The target is a DUF1825 domain-containing protein, and the sequence shown may be a single domain of it. The site is mostly helical, with many acidic side chains, a few basic ones, a hydrophobic patch and a short loop.

Target sequence: MSFFQSELVRGDIQEMIELQQFCFRSAMNFVLLNDERKLDYIDKLELLIEKQKLFHFRIKLSEDPEAKSVLESMKQGIVMLGATPDMTIEEMFDELLEKVVVMRQQLEAKG

The binder is an antibody Fv, which starts as: VH: QVQLTESGPGLVAPSQSLSITCTVSGFSLSSHRVHWVRQPPGKGLEWLVVITGDGVTTYNSALKSRLSISKDNSKSQVFLKMNSLQTDDTAMYYCARGATAAYWGQGTTLTVSS VL: DIELTQSPATLSVTPGDSVSLSCRASQSVRFDLHWYQQKSHESPRLLIKYAFLPESGIPSRFSGSGSGTDFTLSINSVETEDFGMYFCQQYHRMKSTFGGGTKLEIK

Modelled complex:
Amino acid sequence: MSFFQSELVRGDIQEMIELQQFCFRSAMNFVLLNDERKLDYIDKLELLIEKQKLFHFRIKLSEDPEAKSVLESMKQGIVMLGATPDMTIEEMFDELLEKVVVMRQQLEAKG
Amino acid sequence: QVQLTESGPGLVAPSQSLSITCTVSGFSLSSHRVHWVRQPPGKGLEWLVVITGDGVTTYNSALKSRLSISKDNSKSQVFLKMNSLQTDDTAMYYCARGATAAYWGQGTTLTVSS
Amino acid sequence: DIELTQSPATLSVTPGDSVSLSCRASQSVRFDLHWYQQKSHESPRLLIKYAFLPESGIPSRFSGSGSGTDFTLSINSVETEDFGMYFCQQYHRMKSTFGGGTKLEIK
């Protein structure tokens, strides 16, 4: 039974792709966004990170060798992107969510 | 191996200030968040505050006006200060590491009594 | 602030029984719900993180389920060492709340 053939897993991947594309476009133009659109971007970024975190946990619990191989690739990619060596993937996701909290606080403080 | 150890005054008079210290080992405070949590005798757990590796803080809303957290990364110490103590601040005070507090200290008892 | 309501407050069982403990959040915390065990004079022990993920070293008789607002900790075939207090905790957007706890005691 393949982890990646599940309809649930495939649906989550599609949602994450759509969120990622939206977040990338919004991040490229963030300074030009009004406050409403900045908040929308922050909300979708939070949702994206939360979905990536949940997806990681589902991979971690899977007994499928293909899923375990993907998990190792994700770890390697995160280290290449500058995560510290003593930080787990779980801790990295929580750090990213904390940065989103700070972004939201900064936007709300100016209002 | 990760360890957290709380130390504090034990007994404090009402209206005074609490200062307790969490000393950590086995990890860097610059990379990990630490929480303070308290537990009154015979009661449940109450979250107080978190400080992140980068020094960002968030406080329990009901207690925010009386709480302050800081740390010294080079000394591996996290500090909790609480002002205007009352008898219902009597509790066991714990520090814990992580978003999912997997590591806890043994706690330090604070008694607030005249 | 997000409130967590645990039920029942006390659960009296015989070793070998299977039980479910409930935690209900006042608003969605998605999967950011964690379960702890606390025995007398001890620090809390993390059992289940992110609703369903067991912490390392936790016996397989402990499992978690739920998302959003309704969460369950299940203990299949309670053992004598399982008696004590159980707390749920949420940590969402850098703020945390604990539930009031469920006492699991011997009948």

Heavy-chain residues carry the prefix H:, light-chain residues L:, and target residues none. Numbering is sequential along each chain. All structures and binding effects here are computed, not measured. Each round is compared with the parent, the best design so far.

What happens in round 1, with H:A99I and L:Y50S? H:A99 in CDR-H3 rests against D94, while L:Y50 in CDR-L2 packs on K53 and F57 and hydrogen-bonds to D94.

Prediction: Affinity is expected to fall sharply, and the starting design stays. No reliable pose emerges. Serine may leave a gap where the ring lay, or isoleucine may crowd D94; the two effects cannot be separated.

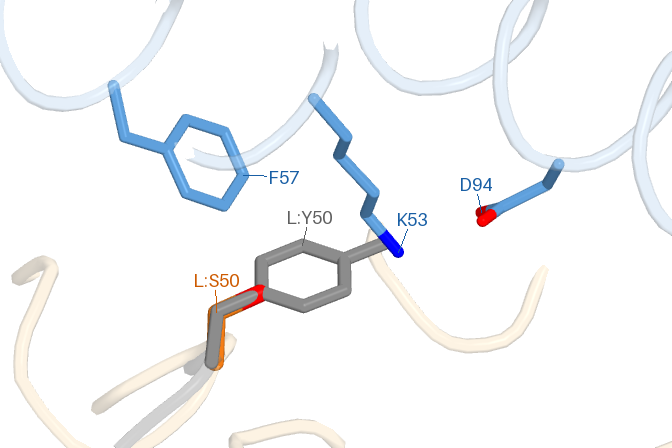
L:Y50S with K53, F57 and D94; in all close-ups the old side chain is gray, the new one orange and target residues blue. Throughout, dashed lines are the polar contacts of just the one model drawn; the text follows the consensus of the predictions, so the two can differ.

What does L:D32N do in round 2? This CDR-L1 aspartate forms a salt bridge with K53 but sits near the like-charged E50.

Prediction: The mutation is predicted to be tolerated, without gain, and is not kept. Asparagine hydrogen-bonds to E50, and L:R30 gains a salt bridge with E46. Losing an attraction and a repulsion together may roughly cancel out.

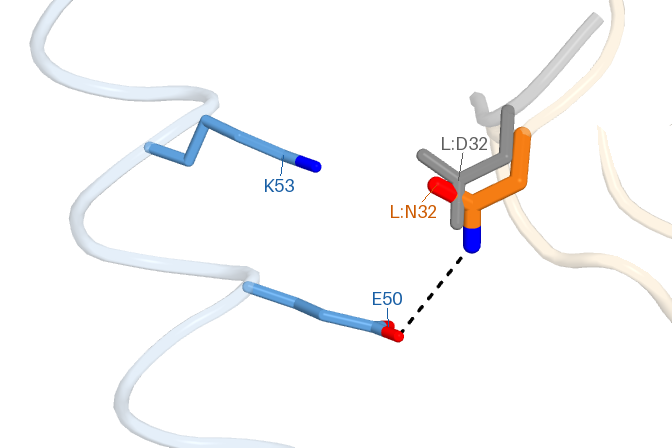
L:D32N with E50 and K53.

How do H:H32F and L:H92F fare in round 3? The CDR-H1 histidine only grazes D86 and E91, and the CDR-L3 histidine only grazes E50.

Prediction: The modelled interface improves, and this design becomes the parent. H:F32 packs on D86, M87, T88 and E91, whereas L:F92 merely brushes E46 and E50. H:R33 and H:T52 gain hydrogen bonds to the D94 backbone and E98, respectively, though the H:R97 salt bridge to E91 and the L:Y50 bond to D94 go. Fuller packing on the loop may help, but neither mutation can be credited alone.

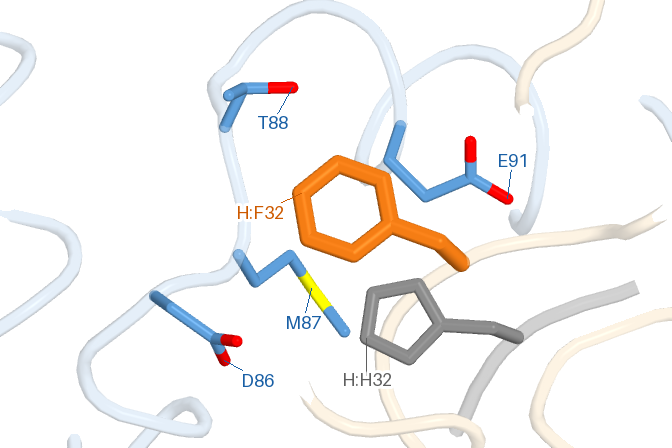
H:H32F with D86, M87, T88 and E91.

What follows from L:F31Y and L:K49M in round 4? L:F31 in CDR-L1 lies on L54. The framework residue L:K49 is near K60 and forms a salt bridge with E90.

Prediction: Predicted affinity decreases, so both are dropped. Tyrosine still lies on L54, but methionine finds no lasting contact. Losing the E90 bridge may outweigh any relief from K60, or the added hydroxyl may suit the hydrophobic patch poorly.

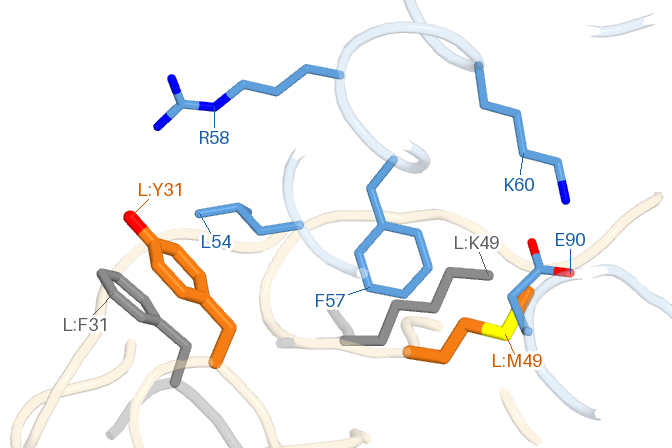
L:F31Y and L:K49M with L54, F57, R58, K60 and E90.

What does L:D32N do on the current parent, in round 5? The aspartate still pairs with K53 beside E50.

Prediction: Predicted affinity is essentially unchanged, and the parent stays. This time asparagine only skims E50 and K53, suggesting that the salt bridge is dispensable when a similar polar group takes its place.

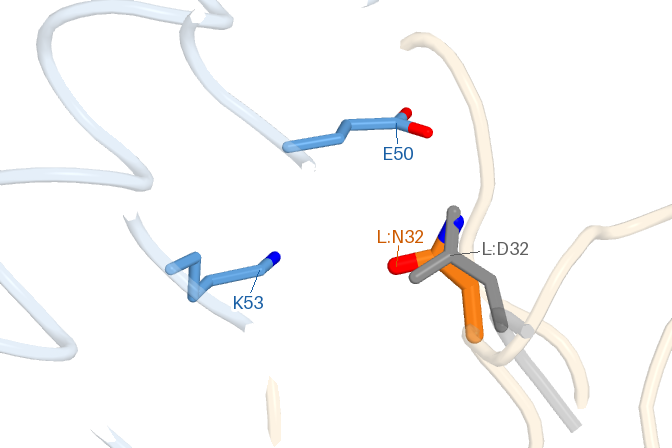
L:D32N with E50 and K53.

What about H:G53S in round 6? This CDR-H2 glycine has no persistent contact with the target.

Prediction: The modelled interface deteriorates, and glycine is retained. Serine lightly touches E95, E98 and K99, while H:V56 leaves E98 and L:R30 loses its bridge to E46. Even a small side chain may disturb the loop's shape or placement.

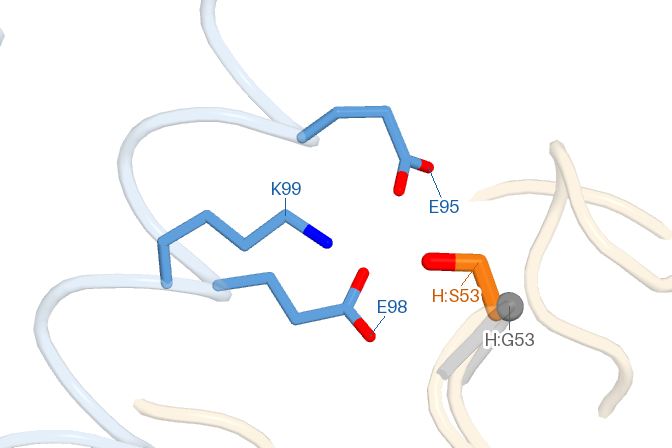
H:G53S with E95, E98 and K99, the old binder laid onto the new pose.

How does L:F92R fare in round 7? The phenylalanine sits at the edge of contact with E46 and E50.

Prediction: This mutation is expected to reduce affinity and is discarded. Arginine forms salt bridges with both glutamates, but L:R30 loses E46, L:K49 loses E90 and H:V56 comes off E98. With L:R30 and L:R93 nearby, another arginine may compete for the same acidic partners.

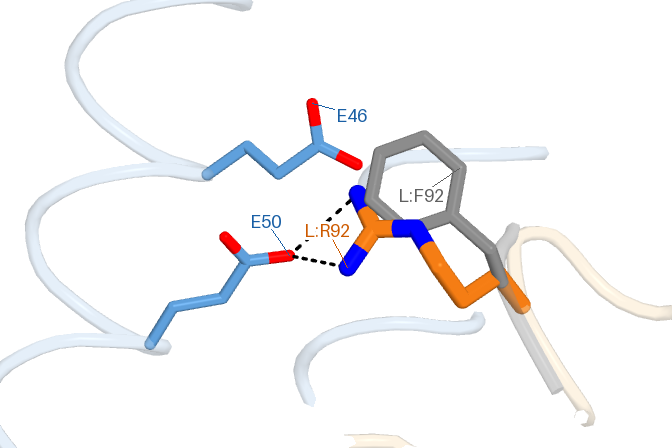
L:F92R with E46 and E50.

What do H:F32L and L:F31L bring in round 8? H:F32 covers D86, M87, T88 and E91, and L:F31 packs on L54.

Prediction: Predicted affinity falls steeply, and neither is kept. L:L31 still packs on L54, but H:L32 loses the loop and only grazes E91 and E95. The bridge from L:K49 to E90 also goes. The leucines may seat the binder differently, though their separate effects are unknown.

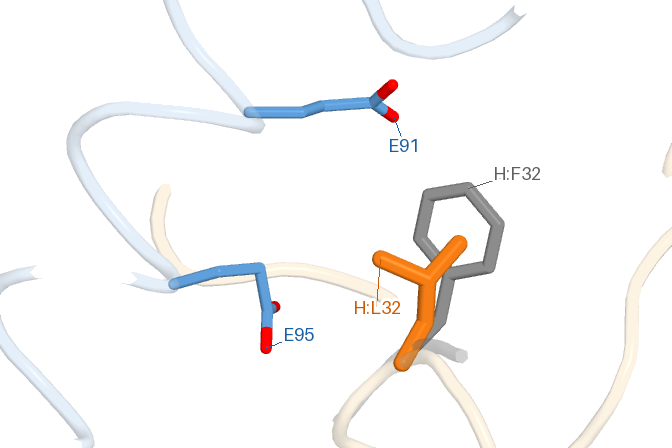
H:F32L with E91 and E95, the old binder laid onto the new pose.

What is the effect of L:R93Q in round 9? This CDR-L3 arginine packs against E46 and forms a salt bridge with it, close to the like-charged R104.

Prediction: The mutation is predicted to be severely damaging, so arginine stays. The model cannot place the variant with confidence. Pairing with E46 probably matters much more than any repulsion from R104.

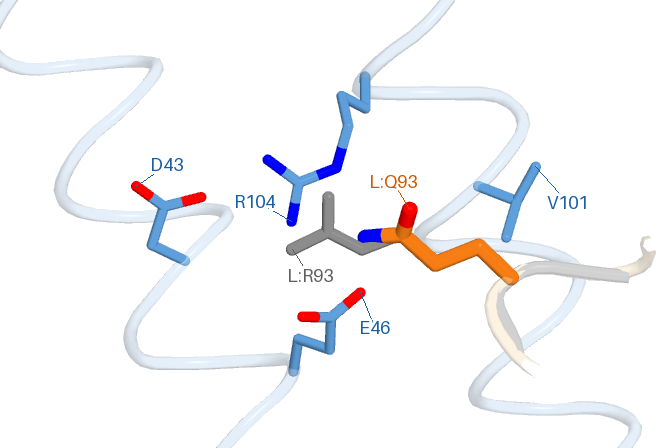
L:R93Q with D43, E46, V101 and R104, the variant laid onto the earlier design's pose.

What happens with H:F32T in round 10? The ring lies across D86, M87, T88 and E91.

Prediction: Predicted affinity holds about level, and the parent is retained. Threonine only brushes E91, and H:R33 and H:T52 lose their hydrogen bonds to D94 and E98. However, H:R97 regains E91, H:A99 returns to D94 and L:F31 reaches K53. These contacts may compensate, so the ring appears not to be essential.

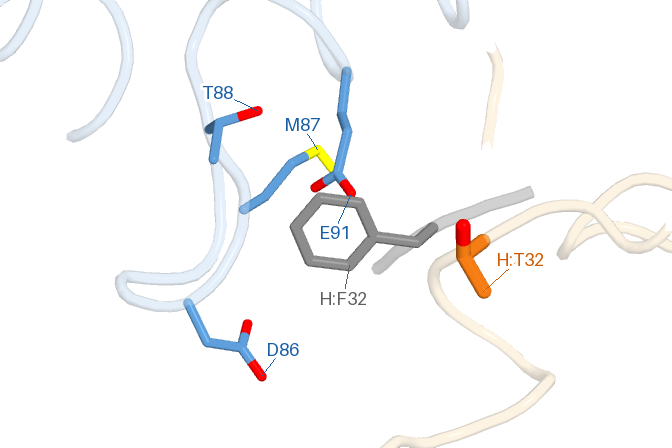
H:F32T with D86, M87, T88 and E91.

How does L:P54K fare in round 11? This CDR-L2 proline makes only glancing contact with L61.

Prediction: Predicted affinity drops, and proline stays. Lysine makes no stable contact, so the contacts explain little. Proline may help hold the neighbouring L:F52 and L:L53 in position.

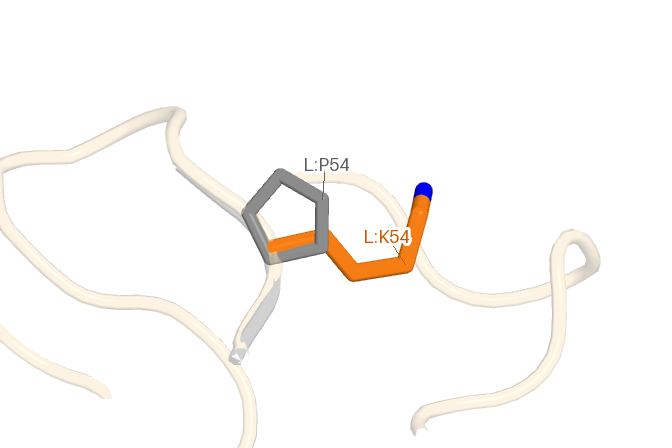
L:P54K, with no target residue close enough to be drawn.

What comes of H:F32L and L:F31P in round 12? The heavy-chain ring covers D86, M87, T88 and E91, and the light-chain ring rests on L54.

Prediction: The pair is predicted to be damaging and is set aside. Leucine packs only on E91, and proline leaves L54, just skimming E50 and K53. L:K49 again loses E90. Thinner hydrophobic packing is a plausible cause, but neither mutation is isolated.

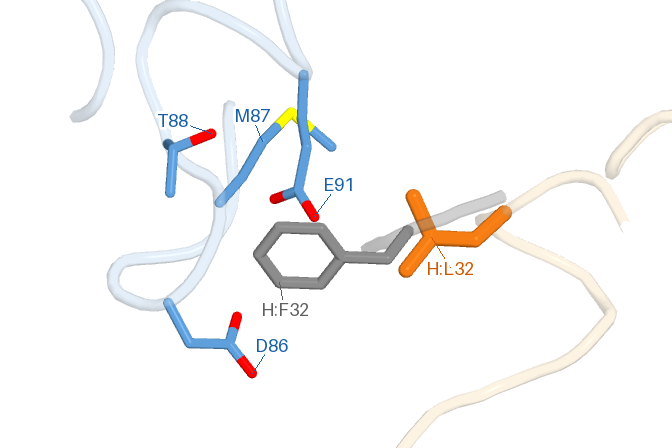
H:F32L with D86, M87, T88 and E91.

What does L:D32L do in round 13? The aspartate sits by E50, salt-bridged to K53.

Prediction: A large fall in affinity is expected, and aspartate is retained. No dependable pose is found. Since asparagine is tolerated, charge loss alone is an unlikely cause. Leucine probably fits poorly between charged groups to which it cannot hydrogen-bond.

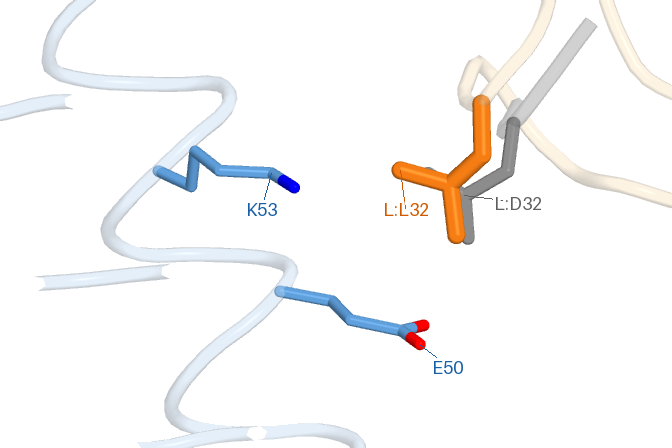
L:D32L with E50 and K53.

What about L:R30Y in round 14? This CDR-L1 arginine forms a salt bridge with E46 and packs on E50.

Prediction: Predicted affinity rises, and the variant becomes the parent. Tyrosine hydrogen-bonds to E46 and packs on L47 and E50. L:F31 extends onto K53 and F57, and L:Y50 onto E90. The ring likely supplies hydrophobic contact while its hydroxyl keeps a polar link to the glutamate.

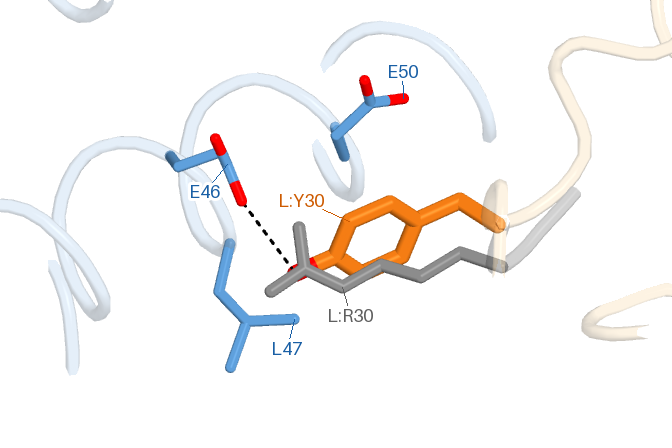
L:R30Y with E46, L47 and E50.

How do H:F32L and L:Y30D fare in round 15? H:F32 lies on D86, M87, T88 and E91, while L:Y30 bonds to E46 and covers L47 and E50.

Prediction: The modelled interface deteriorates badly, with no trustworthy pose, and the parent stands. Aspartate would remove the ring and put negative charge near E46 and E50. Leucine may contribute too, as every design carrying H:F32L has fared worse in the predictions.

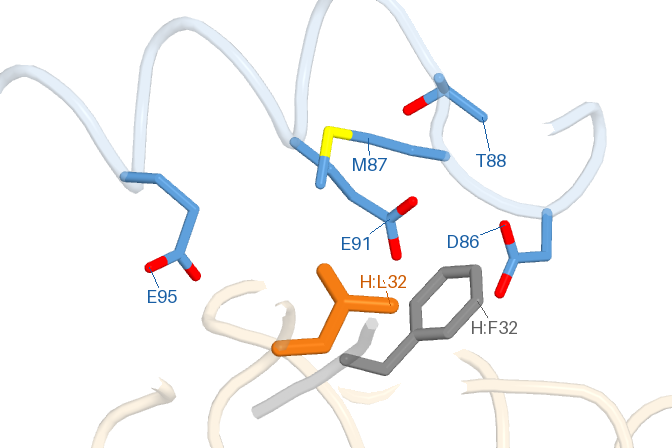
H:F32L with D86, M87, T88, E91 and E95.

What do L:F31I and L:L53Q do in round 16? L:F31 now packs on K53, L54 and F57, and L:L53 in CDR-L2 on F57 and L61.

Prediction: Together they are predicted to be tolerated, with no clear gain, and are not carried forward. Isoleucine keeps the ring's partners, while glutamine keeps F57 but loses L61. New hydrogen bonds from L:Y50 to D94 and L:Y91 to E98 may offset the lost packing.

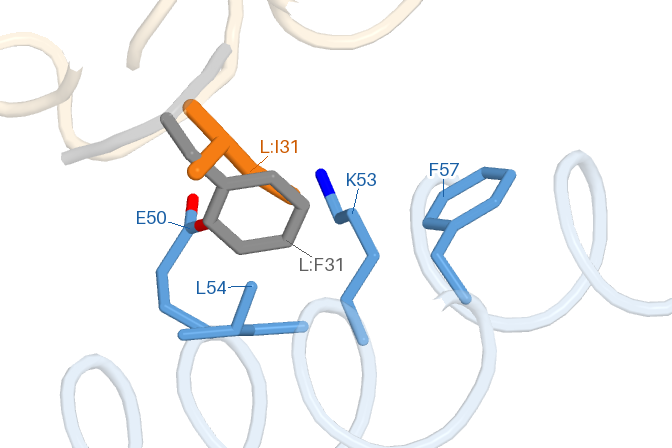
L:F31I with E50, K53, L54 and F57.

What follows from L:Y30R and L:F31Y in round 17? L:Y30 engages E46, L47 and E50, and L:F31 covers K53, L54 and F57.

Prediction: Predicted affinity decreases greatly, so the parent stays. Arginine packs only on L47. L:Y31 keeps L54 and hydrogen-bonds to R58 but leaves K53 and F57, and H:R33 loses its bonds to E91. Undoing round 14 probably explains part of the loss, and the hydroxyl may draw the ring out of place.

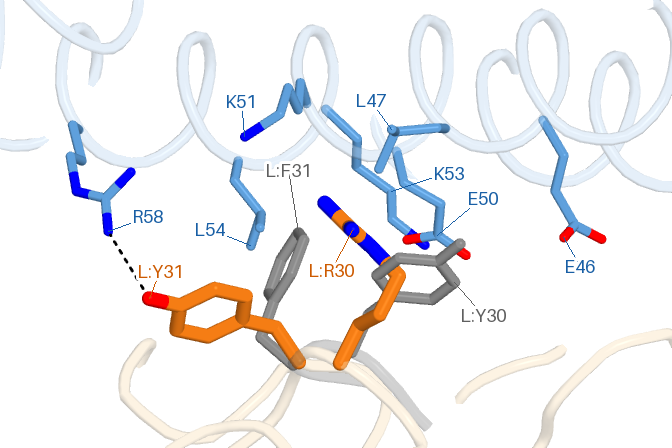
L:Y30R and L:F31Y with E46, L47, E50, K51, K53, L54 and R58.

What is the effect of H:S30T in round 18? This CDR-H1 serine has no regular contact with the target.

Prediction: The modelled interface is about the same, and the mutation is not kept. Threonine also stays clear of the target, so its extra methyl group probably matters little.

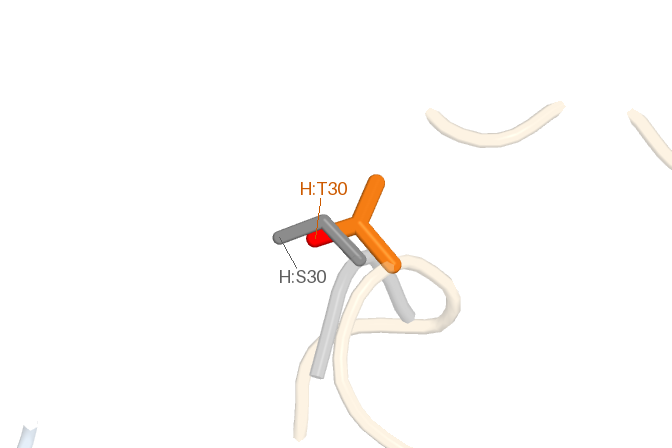
H:S30T, with no target residue close enough to be drawn.

Which design is best overall? It is the round 14 design, carrying H:H32F, L:H92F and L:R30Y. It is predicted to bind far better than the start, and its modelled interface is moderately confident.

Final sequence: VH: QVQLTESGPGLVAPSQSLSITCTVSGFSLSSFRVHWVRQPPGKGLEWLVVITGDGVTTYNSALKSRLSISKDNSKSQVFLKMNSLQTDDTAMYYCARGATAAYWGQGTTLTVSS VL: DIELTQSPATLSVTPGDSVSLSCRASQSVYFDLHWYQQKSHESPRLLIKYAFLPESGIPSRFSGSGSGTDFTLSINSVETEDFGMYFCQQYFRMKSTFGGGTKLEIK

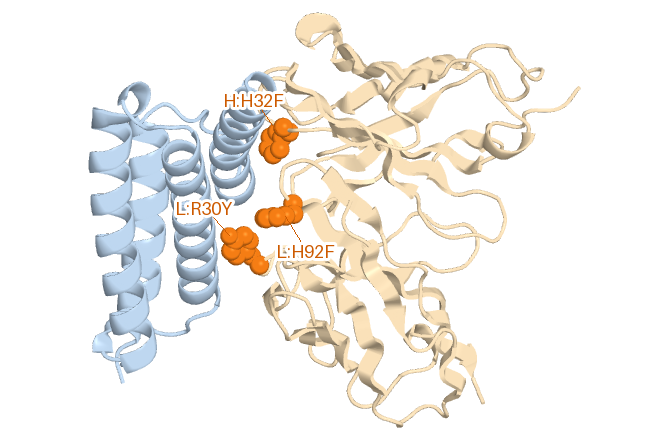
The final complex, with the target pale blue, the binder pale orange and side chains that differ from the start as orange spheres.

What does this target want from a binder? On the light chain, the predictions favor tyrosine at L:30 against E46, L47 and E50, arginine at L:93 paired with E46, and aspartate or asparagine at L:32. The patch of L54, F57 and L61 is covered by L:F31, L:Y50, L:F52 and L:L53, although isoleucine at L:31 with glutamine at L:53 is tolerated. L:K49 pairs with E90, L:F92 rests on E46, and L:M94 lies on E98 and V101.

On the heavy chain, the best model has H:F32 on the D86 to T88 loop, where threonine is tolerated despite losing that packing. H:R33 engages E91 and D94, and H:T52 and H:V56 meet E98.

The predictions favor keeping H:G53 and L:P54 and avoiding leucine at L:32, glutamine at L:93 and arginine at L:92. H:F32L, L:F31Y, L:Y30D and L:Y50S look unfavorable too, though each appears only alongside another mutation. Acidic as the site is, added salt bridges do not reliably raise predicted affinity; the models favor close packing that keeps charged groups near suitable polar partners.